# Tuning a Nanobody Against an ATP-Binding Cassette Domain

The target was an ATP-binding cassette domain-containing protein from Streptomyces, possibly shown here as a single domain. Such domains bind and hydrolyze ATP, often to power transport across membranes.

Target sequence: FQAFNLLPTLTALENITLPMDIAGRKPDAEWLNRVVETVGLAGRLKHRPTELSGGQQQRVAVARALAARPEIIFGDEPTGNLDSR

The binder was a nanobody, a single antibody domain that reaches its target mainly through three loops, CDR1, CDR2 and CDR3.

Starting binder sequence: QVQLVESGGGLVQAGGSLRLSCAVSGRTSGIKMIGWFRQAPGKEREFVAGIFIRDGTLYVADSAKGRFTISRDNAKNSVYLQMDSLKPEDTALYYCAALRRSDDSDPSDDDVELYWGQGTQVTVSS

The two are predicted to dock like this:
Amino acid sequence: FQAFNLLPTLTALENITLPMDIAGRKPDAEWLNRVVETVGLAGRLKHRPTELSGGQQQRVAVARALAARPEIIFGDEPTGNLDSR
Amino acid sequence: QVQLVESGGGLVQAGGSLRLSCAVSGRTSGIKMIGWFRQAPGKEREFVAGIFIRDGTLYVADSAKGRFTISRDNAKNSVYLQMDSLKPEDTALYYCAALRRSDDSDPSDDDVELYWGQGTQVTVSS
């Protein structure tokens, strides 16, 4: 799976943010934290690929694909938080 | 283990619509995120749309904004991708993916597993 093509000299976090860094865009900090928590990499952000399992490397690649903050449409809650009571 | 089975792909004319389905089975408790990725020949697999399970937040990649809608049906354990206004550039193998945290282990970053389906082909002709 080509998503494992992580740069070995960069940390997991640096690999995750790399596409935005190249584009000159800043990552949204709240979104990035949510992505990292969701893929289960919060304790591994300073590790380099040689320090990660194959499964962890794949999750870094997934986080990299998500890091550019996609358009958030709405949550599972009803429109406008009508059900949030 | 989680099994993901995609269906609904096919050949469609540009401007047309398709609805992809992802049937989720196995140990589904602990799934944190489920979504769709796609891969065109010679390109990297890219994110399309996803759902955070805890709060149901939906998100869609910029390339699909306004055209694709992700939804789920908990009773059927299924996630759907409604694709409208299809373009030839949308031609790809579409994969369902899930991130699952094990309920049986101590909380740690190593407890998250990533699962992929086999993919369903979408081909959009002009």

Both chains are numbered sequentially from the first residue shown. The site posed a mixed chemical problem. Target residues Trp31, Leu66, Pro70 and Ile72 offered greasy surface, while Arg34, Arg44 and Arg59 placed positive charge close by. A binder had to bury the first group without leaving the second unanswered. In the starting model, CDR2 covered Trp31 and Arg34, and CDR3 lay along Val39, Gly40 and Arg59.

Structures and binding effects alike were computed by a model; nothing was measured. Each variant was compared with the template, meaning the best design so far.

1. Carrying Asp109Pro and Leu114Tyr, both in CDR3, the binder was, in relation to the template, strongly impaired in predicted binding. Asp109 had lain against the target's Gly40 and Leu41 and hydrogen-bonded to the backbone of Gly43 and Arg44; Leu114 had covered Gln58 and Arg59. The variant gave no reliable pose. Proline cannot replace aspartate's charged, hydrogen-bonding side chain, a possible reason, though the two substitutions were not separated. The template stayed as it was.

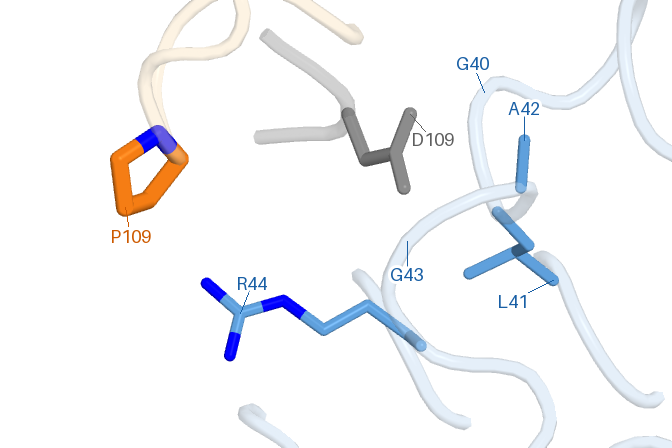
Asp109Pro laid onto the earlier design's pose, with the old side chain gray, the new one orange, and target residues Gly40, Leu41, Ala42, Gly43 and Arg44 blue. The close-ups each come from a single predicted structure, whose polar contacts are dashed; the text counts only contacts that most of the models share.

2. What Gly56Ile did, basically, was boost predicted binding. Gly56, in CDR2, had only grazed the target's Phe74, Gly75 and Asp76, and Ile56 held no lasting contact at all. Elsewhere, the binder's Lys32 gained a hydrogen bond to the backbone of Glu37. The contacts at position 56 itself do not explain the gain. Ile56 was carried into the template.

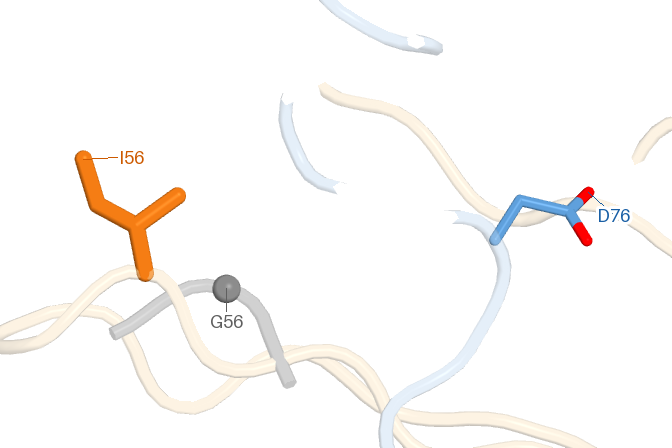
Close-up of Gly56Ile, with target residue Asp76 drawn.

3. Introduce Met33Phe in CDR1, and what resulted was an improvement in predicted binding. Met33 had touched the target's Thr38 and Leu66; Phe33 kept only Leu66. The Lys32 hydrogen bond to Glu37 and the contact between Leu99 and Arg59 were also lost. An aromatic ring suits a greasy neighbor such as Leu66, which may have outweighed those losses. Phe33 joined Ile56 in the template.

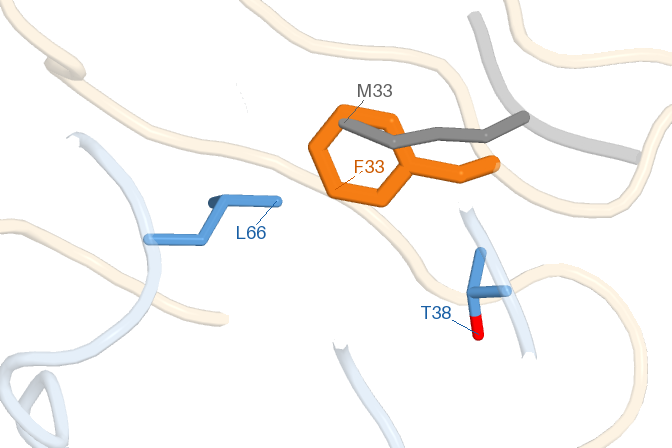
Close-up of Met33Phe, with target residues Thr38 and Leu66 drawn.

4. The variant with Arg101Lys and Leu114Phe, both in CDR3, was scored; the predicted verdict was strongly detrimental. Arg101 had made only slight contact with the target's Glu37 and Gly40, and Lys101 made none that lasted. Leu114 had covered Gln58, Arg59 and Val62, whereas Phe114 kept only Val62. The bulkier ring may have fitted this spot poorly, but the pair was tested together. The template was unchanged.

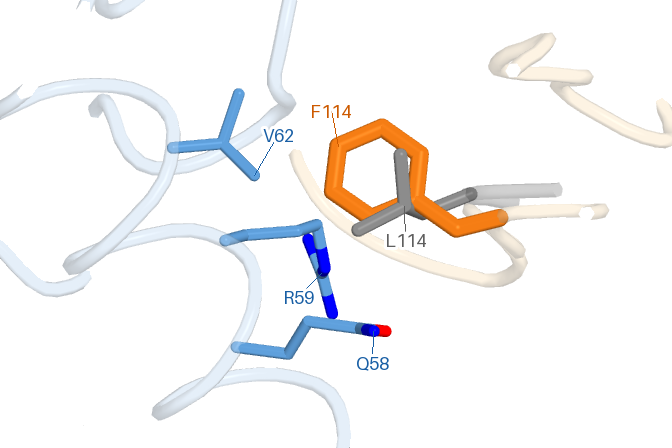
Close-up of Leu114Phe, with target residues Gln58, Arg59 and Val62 drawn.

5. Note regarding Asp109Gly with Leu114Lys: the pair strongly weakened predicted affinity for the target. Asp109 had bonded to the backbone of Ala42, Gly43 and Arg44, and Leu114 had covered Gln58, Arg59 and Val62. No trustworthy pose emerged for the variant. Lysine would have brought positive charge toward Arg59, a plausible problem, but glycine's loss of the acid could equally have contributed. The template was retained.

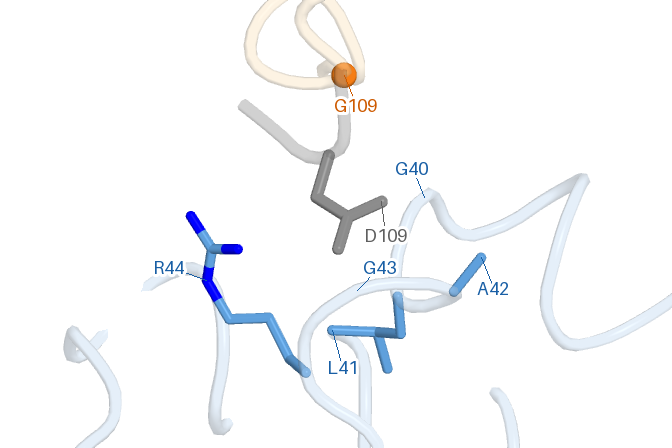
Asp109Gly laid onto the earlier design's pose, with target residues Gly40, Leu41, Ala42, Gly43 and Arg44 drawn.

6. By the model's reckoning, the variant with Asp109Gly and Val112Trp was a much weaker binder than the template. Trp112 kept Val112's contacts with the target's Val39, Gly40 and Arg59 and added Thr38. Gly109, however, lost all steady contact, including the hydrogen bonds made by the aspartate side chain. That loss may have mattered more than the added surface, though the pair cannot settle it. The template stood.

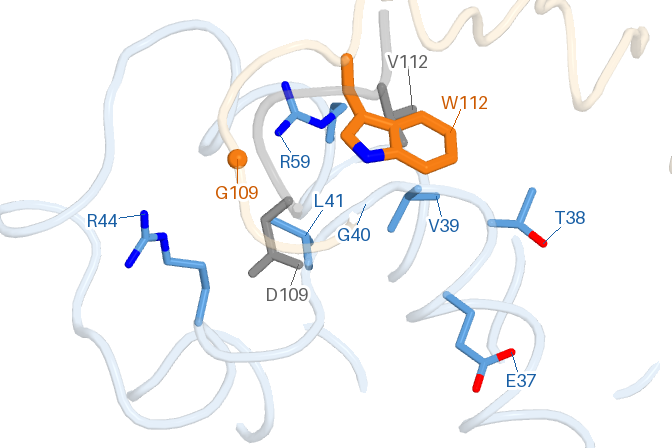
Close-up of Val112Trp and Asp109Gly, with target residues Glu37, Thr38, Val39, Gly40, Leu41, Arg44 and Arg59 drawn.

7. Carrying Leu58Phe in CDR2 and Val112Thr in CDR3, the binder was, in relation to the template, improved in predicted binding. Phe58 kept Leu58's contacts with the target's Ile73, Phe74 and Gly75. Thr112 gave up Gly40 but stayed on Val39 and Arg59, and its backbone now hydrogen-bonded to Arg59. Thr57 also gained a hydrogen bond to Arg34. These polar gains may have helped; neither substitution can claim the credit alone. Both were carried forward.

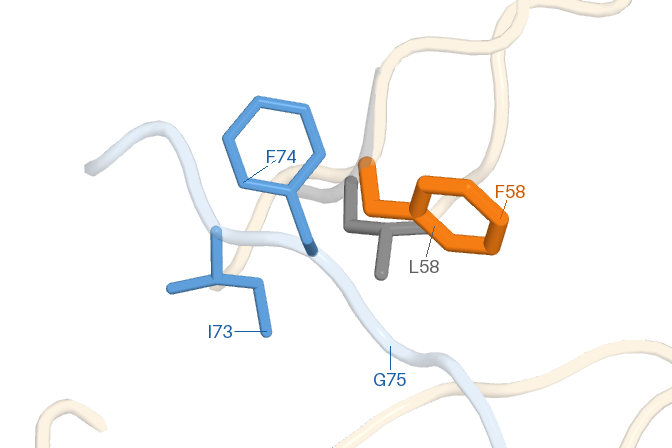
Close-up of Leu58Phe, with target residues Ile73, Phe74 and Gly75 drawn.

8. What Asp55Val did, basically, was reduce predicted binding. Asp55, in CDR2, had formed a salt bridge with the target's Arg34, while Val55 only brushed that residue. Thr57 lost its hydrogen bond to Arg34 as well, although Asp109 gained a salt bridge with Arg44. An uncharged side chain cannot neutralize an arginine, the likeliest reason for the decline. Asp55 remained in the template.

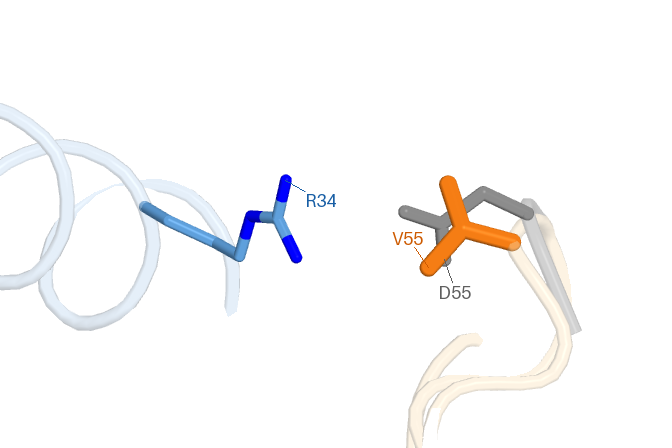
Close-up of Asp55Val, with target residue Arg34 drawn.

9. Introduce Thr112Gly in CDR3, and what resulted was a steep decline in predicted binding. The backbone at position 112 kept its hydrogen bond to the target's Arg59, but the side-chain contacts with Val39 and Arg59 disappeared. The pose also shifted, and Lys32 and Thr57 each lost a hydrogen bond. Glycine has no side chain to cover this surface, which probably contributed. Thr112 stayed.

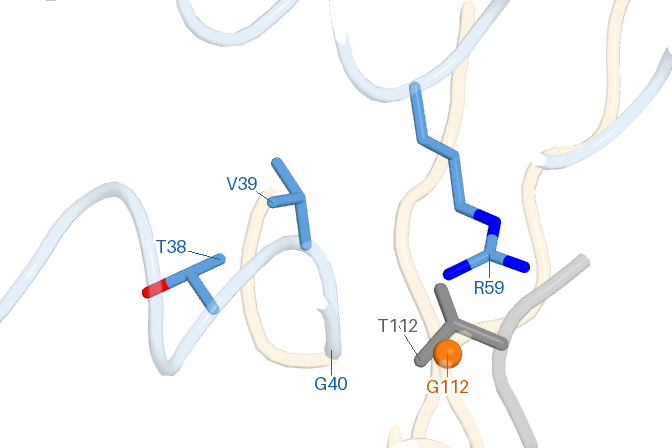
Close-up of Thr112Gly, with target residues Thr38, Val39, Gly40 and Arg59 drawn.

10. The variant with Phe33Leu in CDR1 and Phe52Glu in CDR2 was scored; the predicted verdict was strongly detrimental. Leu33 still touched the target's Thr38, as Phe33 had. Phe52 had covered Trp31, Arg34 and Thr38; Glu52 exchanged that for a salt bridge with Arg34. Losing the aromatic surface against Trp31 may have cost more than the new charge pair returned, but the substitutions came together. Neither was kept.

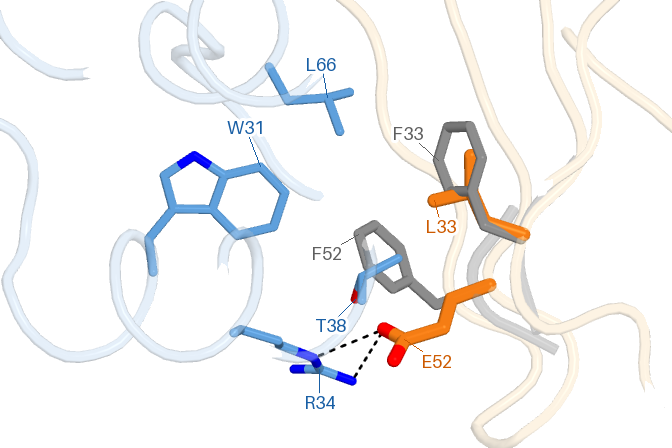
Close-up of Phe52Glu and Phe33Leu, with target residues Trp31, Arg34, Thr38 and Leu66 drawn.

11. Note regarding Tyr59Leu in CDR2 with Leu99Tyr in CDR3: the pair strongly weakened predicted affinity for the target. Tyr59 had lain on Trp31, Pro70 and Ile72 and hydrogen-bonded to Arg34; Leu99 had covered Thr38, Val39 and Arg59. The variant's pose was too uncertain to interpret. Leucine lacks tyrosine's ring and hydroxyl, one possible cause, but the pair hides which change did the harm. The template held.

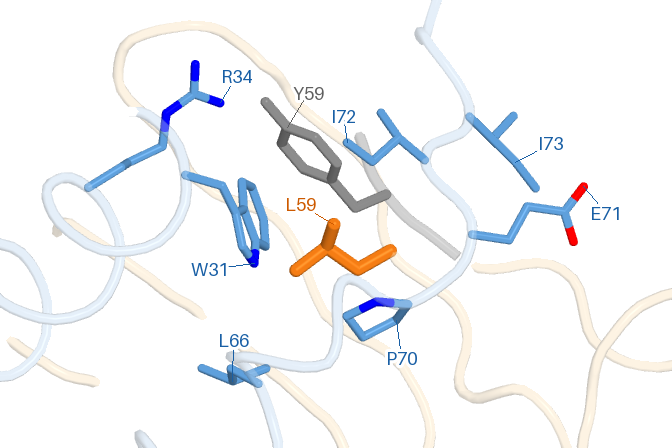
Close-up of Tyr59Leu, with target residues Trp31, Arg34, Leu66, Pro70, Glu71, Ile72 and Ile73 drawn.

12. By the model's reckoning, the Tyr59Arg variant was about as good a binder as the template. Arg59 of the binder kept tyrosine's contacts with the target's Trp31, Pro70 and Ile72 but put a like charge near Arg34. Hydrogen bonds to Arg34 from positions 57 and 59 were lost, as was the salt bridge between Lys65 and Glu71. The contacts do not explain why these losses carried no clear predicted cost. Tyr59 was kept.

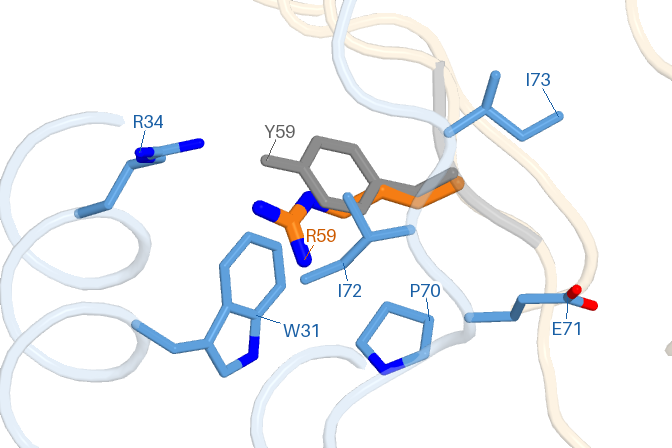
Close-up of Tyr59Arg, with target residues Trp31, Arg34, Pro70, Glu71, Ile72 and Ile73 drawn.

13. Carrying Thr57Trp in CDR2 and Leu114Ile in CDR3, the binder was, in relation to the template, impaired in predicted binding. Trp57 covered the target's Ile72, Ile73 and Phe74 but lost threonine's hydrogen bond to Arg34. Ile114 touched the same residues as Leu114: Gln58, Arg59 and Val62. The missing polar contact may explain part of the decline, though the pair leaves doubt. Neither substitution was adopted.

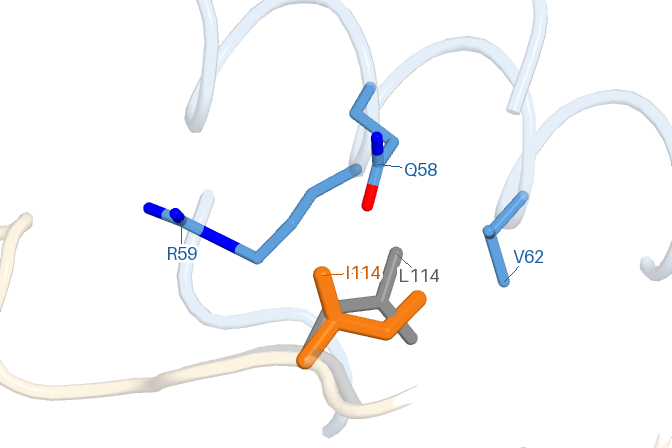
Close-up of Leu114Ile, with target residues Gln58, Arg59 and Val62 drawn.

14. What Phe33Asn did, basically, was reduce predicted binding. Both side chains were modelled against the target's Thr38, so that contact alone does not separate them. Around it, Phe47 lost Pro70, Tyr59 lost its hydrogen bond to Arg34, and Leu114 lost Val62. Asparagine is polar and lacks an aromatic ring, which probably suited this partly greasy area less well. Phe33 was retained.

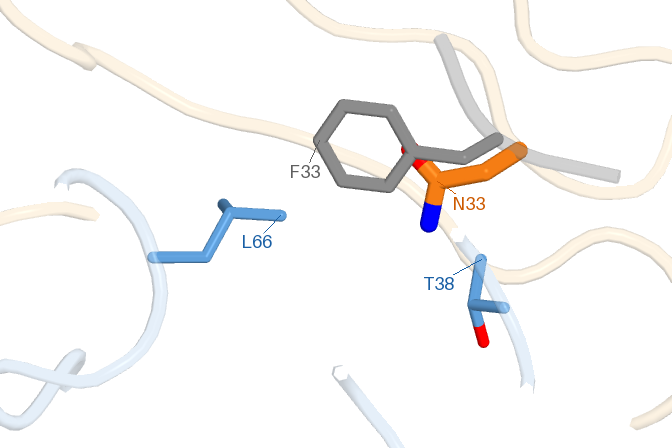
Close-up of Phe33Asn, with target residues Thr38 and Leu66 drawn.

15. Introduce Ile56Gly and Tyr59Trp, both in CDR2, and what resulted was an improvement in predicted binding. Gly56 again grazed the target's Phe74, Gly75 and Asp76. Trp59 stayed on Trp31 and Pro70 but lost Ile72 and the hydrogen bond to Arg34. The pose shifted, and several framework contacts vanished. Tryptophan's broad aromatic surface may suit Trp31 and Pro70, but the contacts do not fully explain the gain or divide it between the substitutions. Both entered the template.

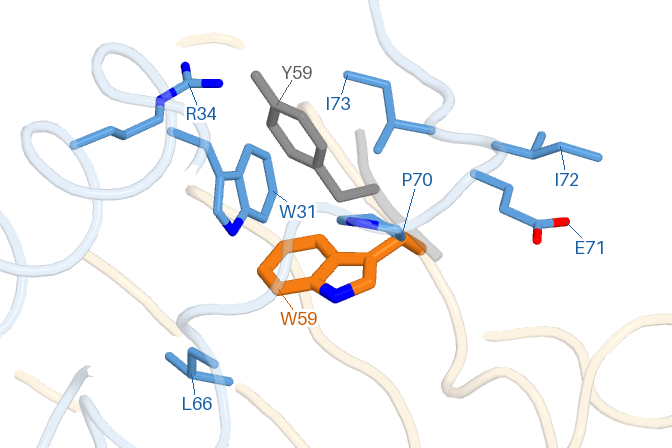
Close-up of Tyr59Trp, with target residues Trp31, Arg34, Leu66, Pro70, Glu71, Ile72 and Ile73 drawn.

16. The variant with Ile34Val in CDR1 and Arg100Lys in CDR3 was scored; the predicted verdict was essentially inconsequential. Neither position held steady contact with the target before or after. Both changes were also conservative, one greasy residue for another and one positive charge for another, which fits the small effect. The template was left alone.

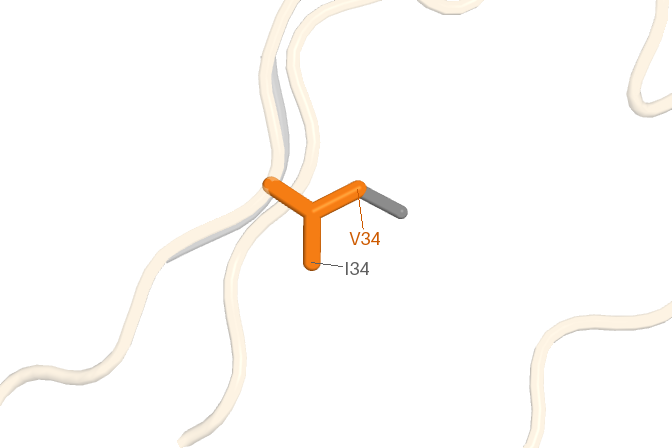
Close-up of Ile34Val, with no target residue close enough to be drawn.

17. Note regarding Phe33Asp in CDR1 with Leu99Trp in CDR3: the pair strongly weakened predicted affinity for the target. Phe33 had rested on Leu66, and Leu99 on Thr38, Val39 and Arg59. The variant yielded no dependable pose. Aspartate would have set a negative charge beside greasy Leu66, a likely mismatch, although the larger Trp99 could also have been at fault. The template was unchanged.

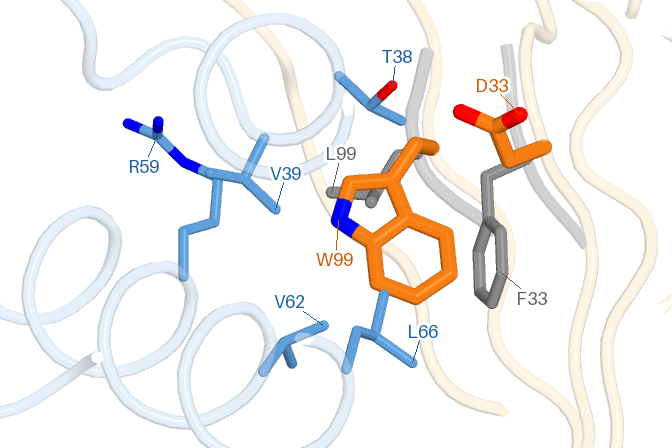
Leu99Trp and Phe33Asp laid onto the earlier design's pose, with target residues Thr38, Val39, Arg59, Val62 and Leu66 drawn.

18. By the model's reckoning, the Leu114His variant was a much weaker binder than the template. Leu114, in CDR3, had covered the target's Gln58, Arg59 and Val62, and no convincing placement was found for His114. Histidine is more polar than leucine, so it was probably a poorer partner for Val62. Leu114 remained.

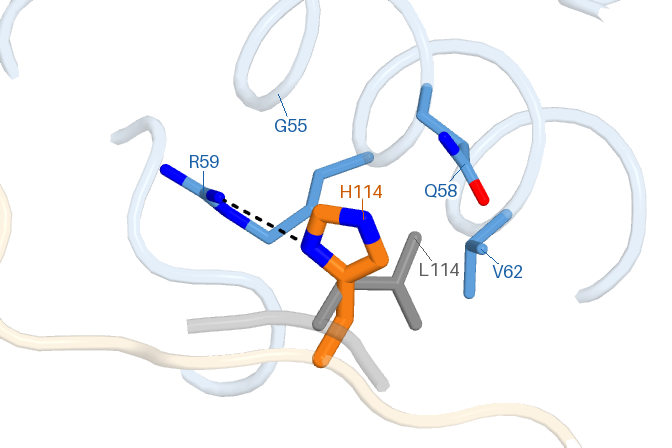
Close-up of Leu114His, with target residues Gly55, Gln58, Arg59 and Val62 drawn.

The overall best was therefore the template formed by Ile56Gly and Tyr59Trp. Relative to the start it carried Met33Phe, Leu58Phe, Tyr59Trp and Val112Thr, with position 56 back to glycine. It was predicted to bind far better than the starting design.

Final binder sequence: QVQLVESGGGLVQAGGSLRLSCAVSGRTSGIKFIGWFRQAPGKEREFVAGIFIRDGTFWVADSAKGRFTISRDNAKNSVYLQMDSLKPEDTALYYCAALRRSDDSDPSDDDTELYWGQGTQVTVSS

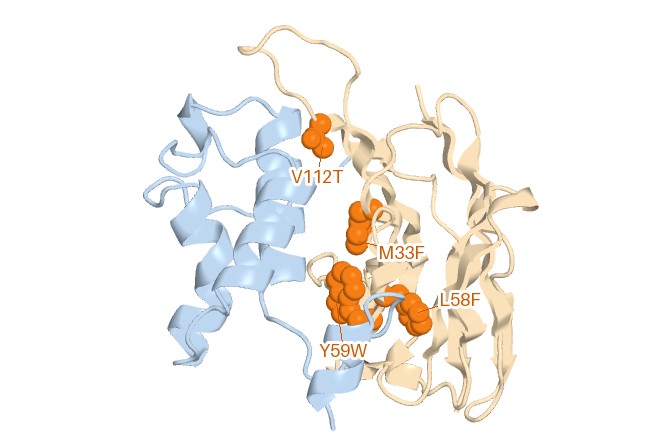
The whole final complex, with the target pale blue, the binder pale orange, and the side chains that differ from the start shown as orange spheres.

What did this target want from a binder? The predictions favored aromatic side chains in CDR1 and CDR2. Phe33 served best beside Leu66: asparagine was weaker on its own, while leucine and aspartate failed only in pairs. Phe52 and Trp59 covered the surface around Trp31, though Trp59 arrived with another change and arginine at 59 was roughly neutral. Beside them, Asp55 was worth keeping to pair with Arg34, since valine alone weakened predicted binding.

In CDR3, the predictions favored Leu114 against Gln58, Arg59 and Val62. Histidine alone was strongly unfavorable, and every other replacement lost in company. Position 112 needed a side chain, with threonine preferred to glycine; its advantage over valine was seen only alongside Leu58Phe. Asp109 and Leu99 also looked worth preserving, on the weaker evidence of paired changes. Position 56 gave no clear preference.

The predictions advised against stripping side chains from CDR3, trading Asp55 for a greasy residue, or placing polar groups where Phe33 and Leu114 sat. Whether the final design truly binds remains unknown.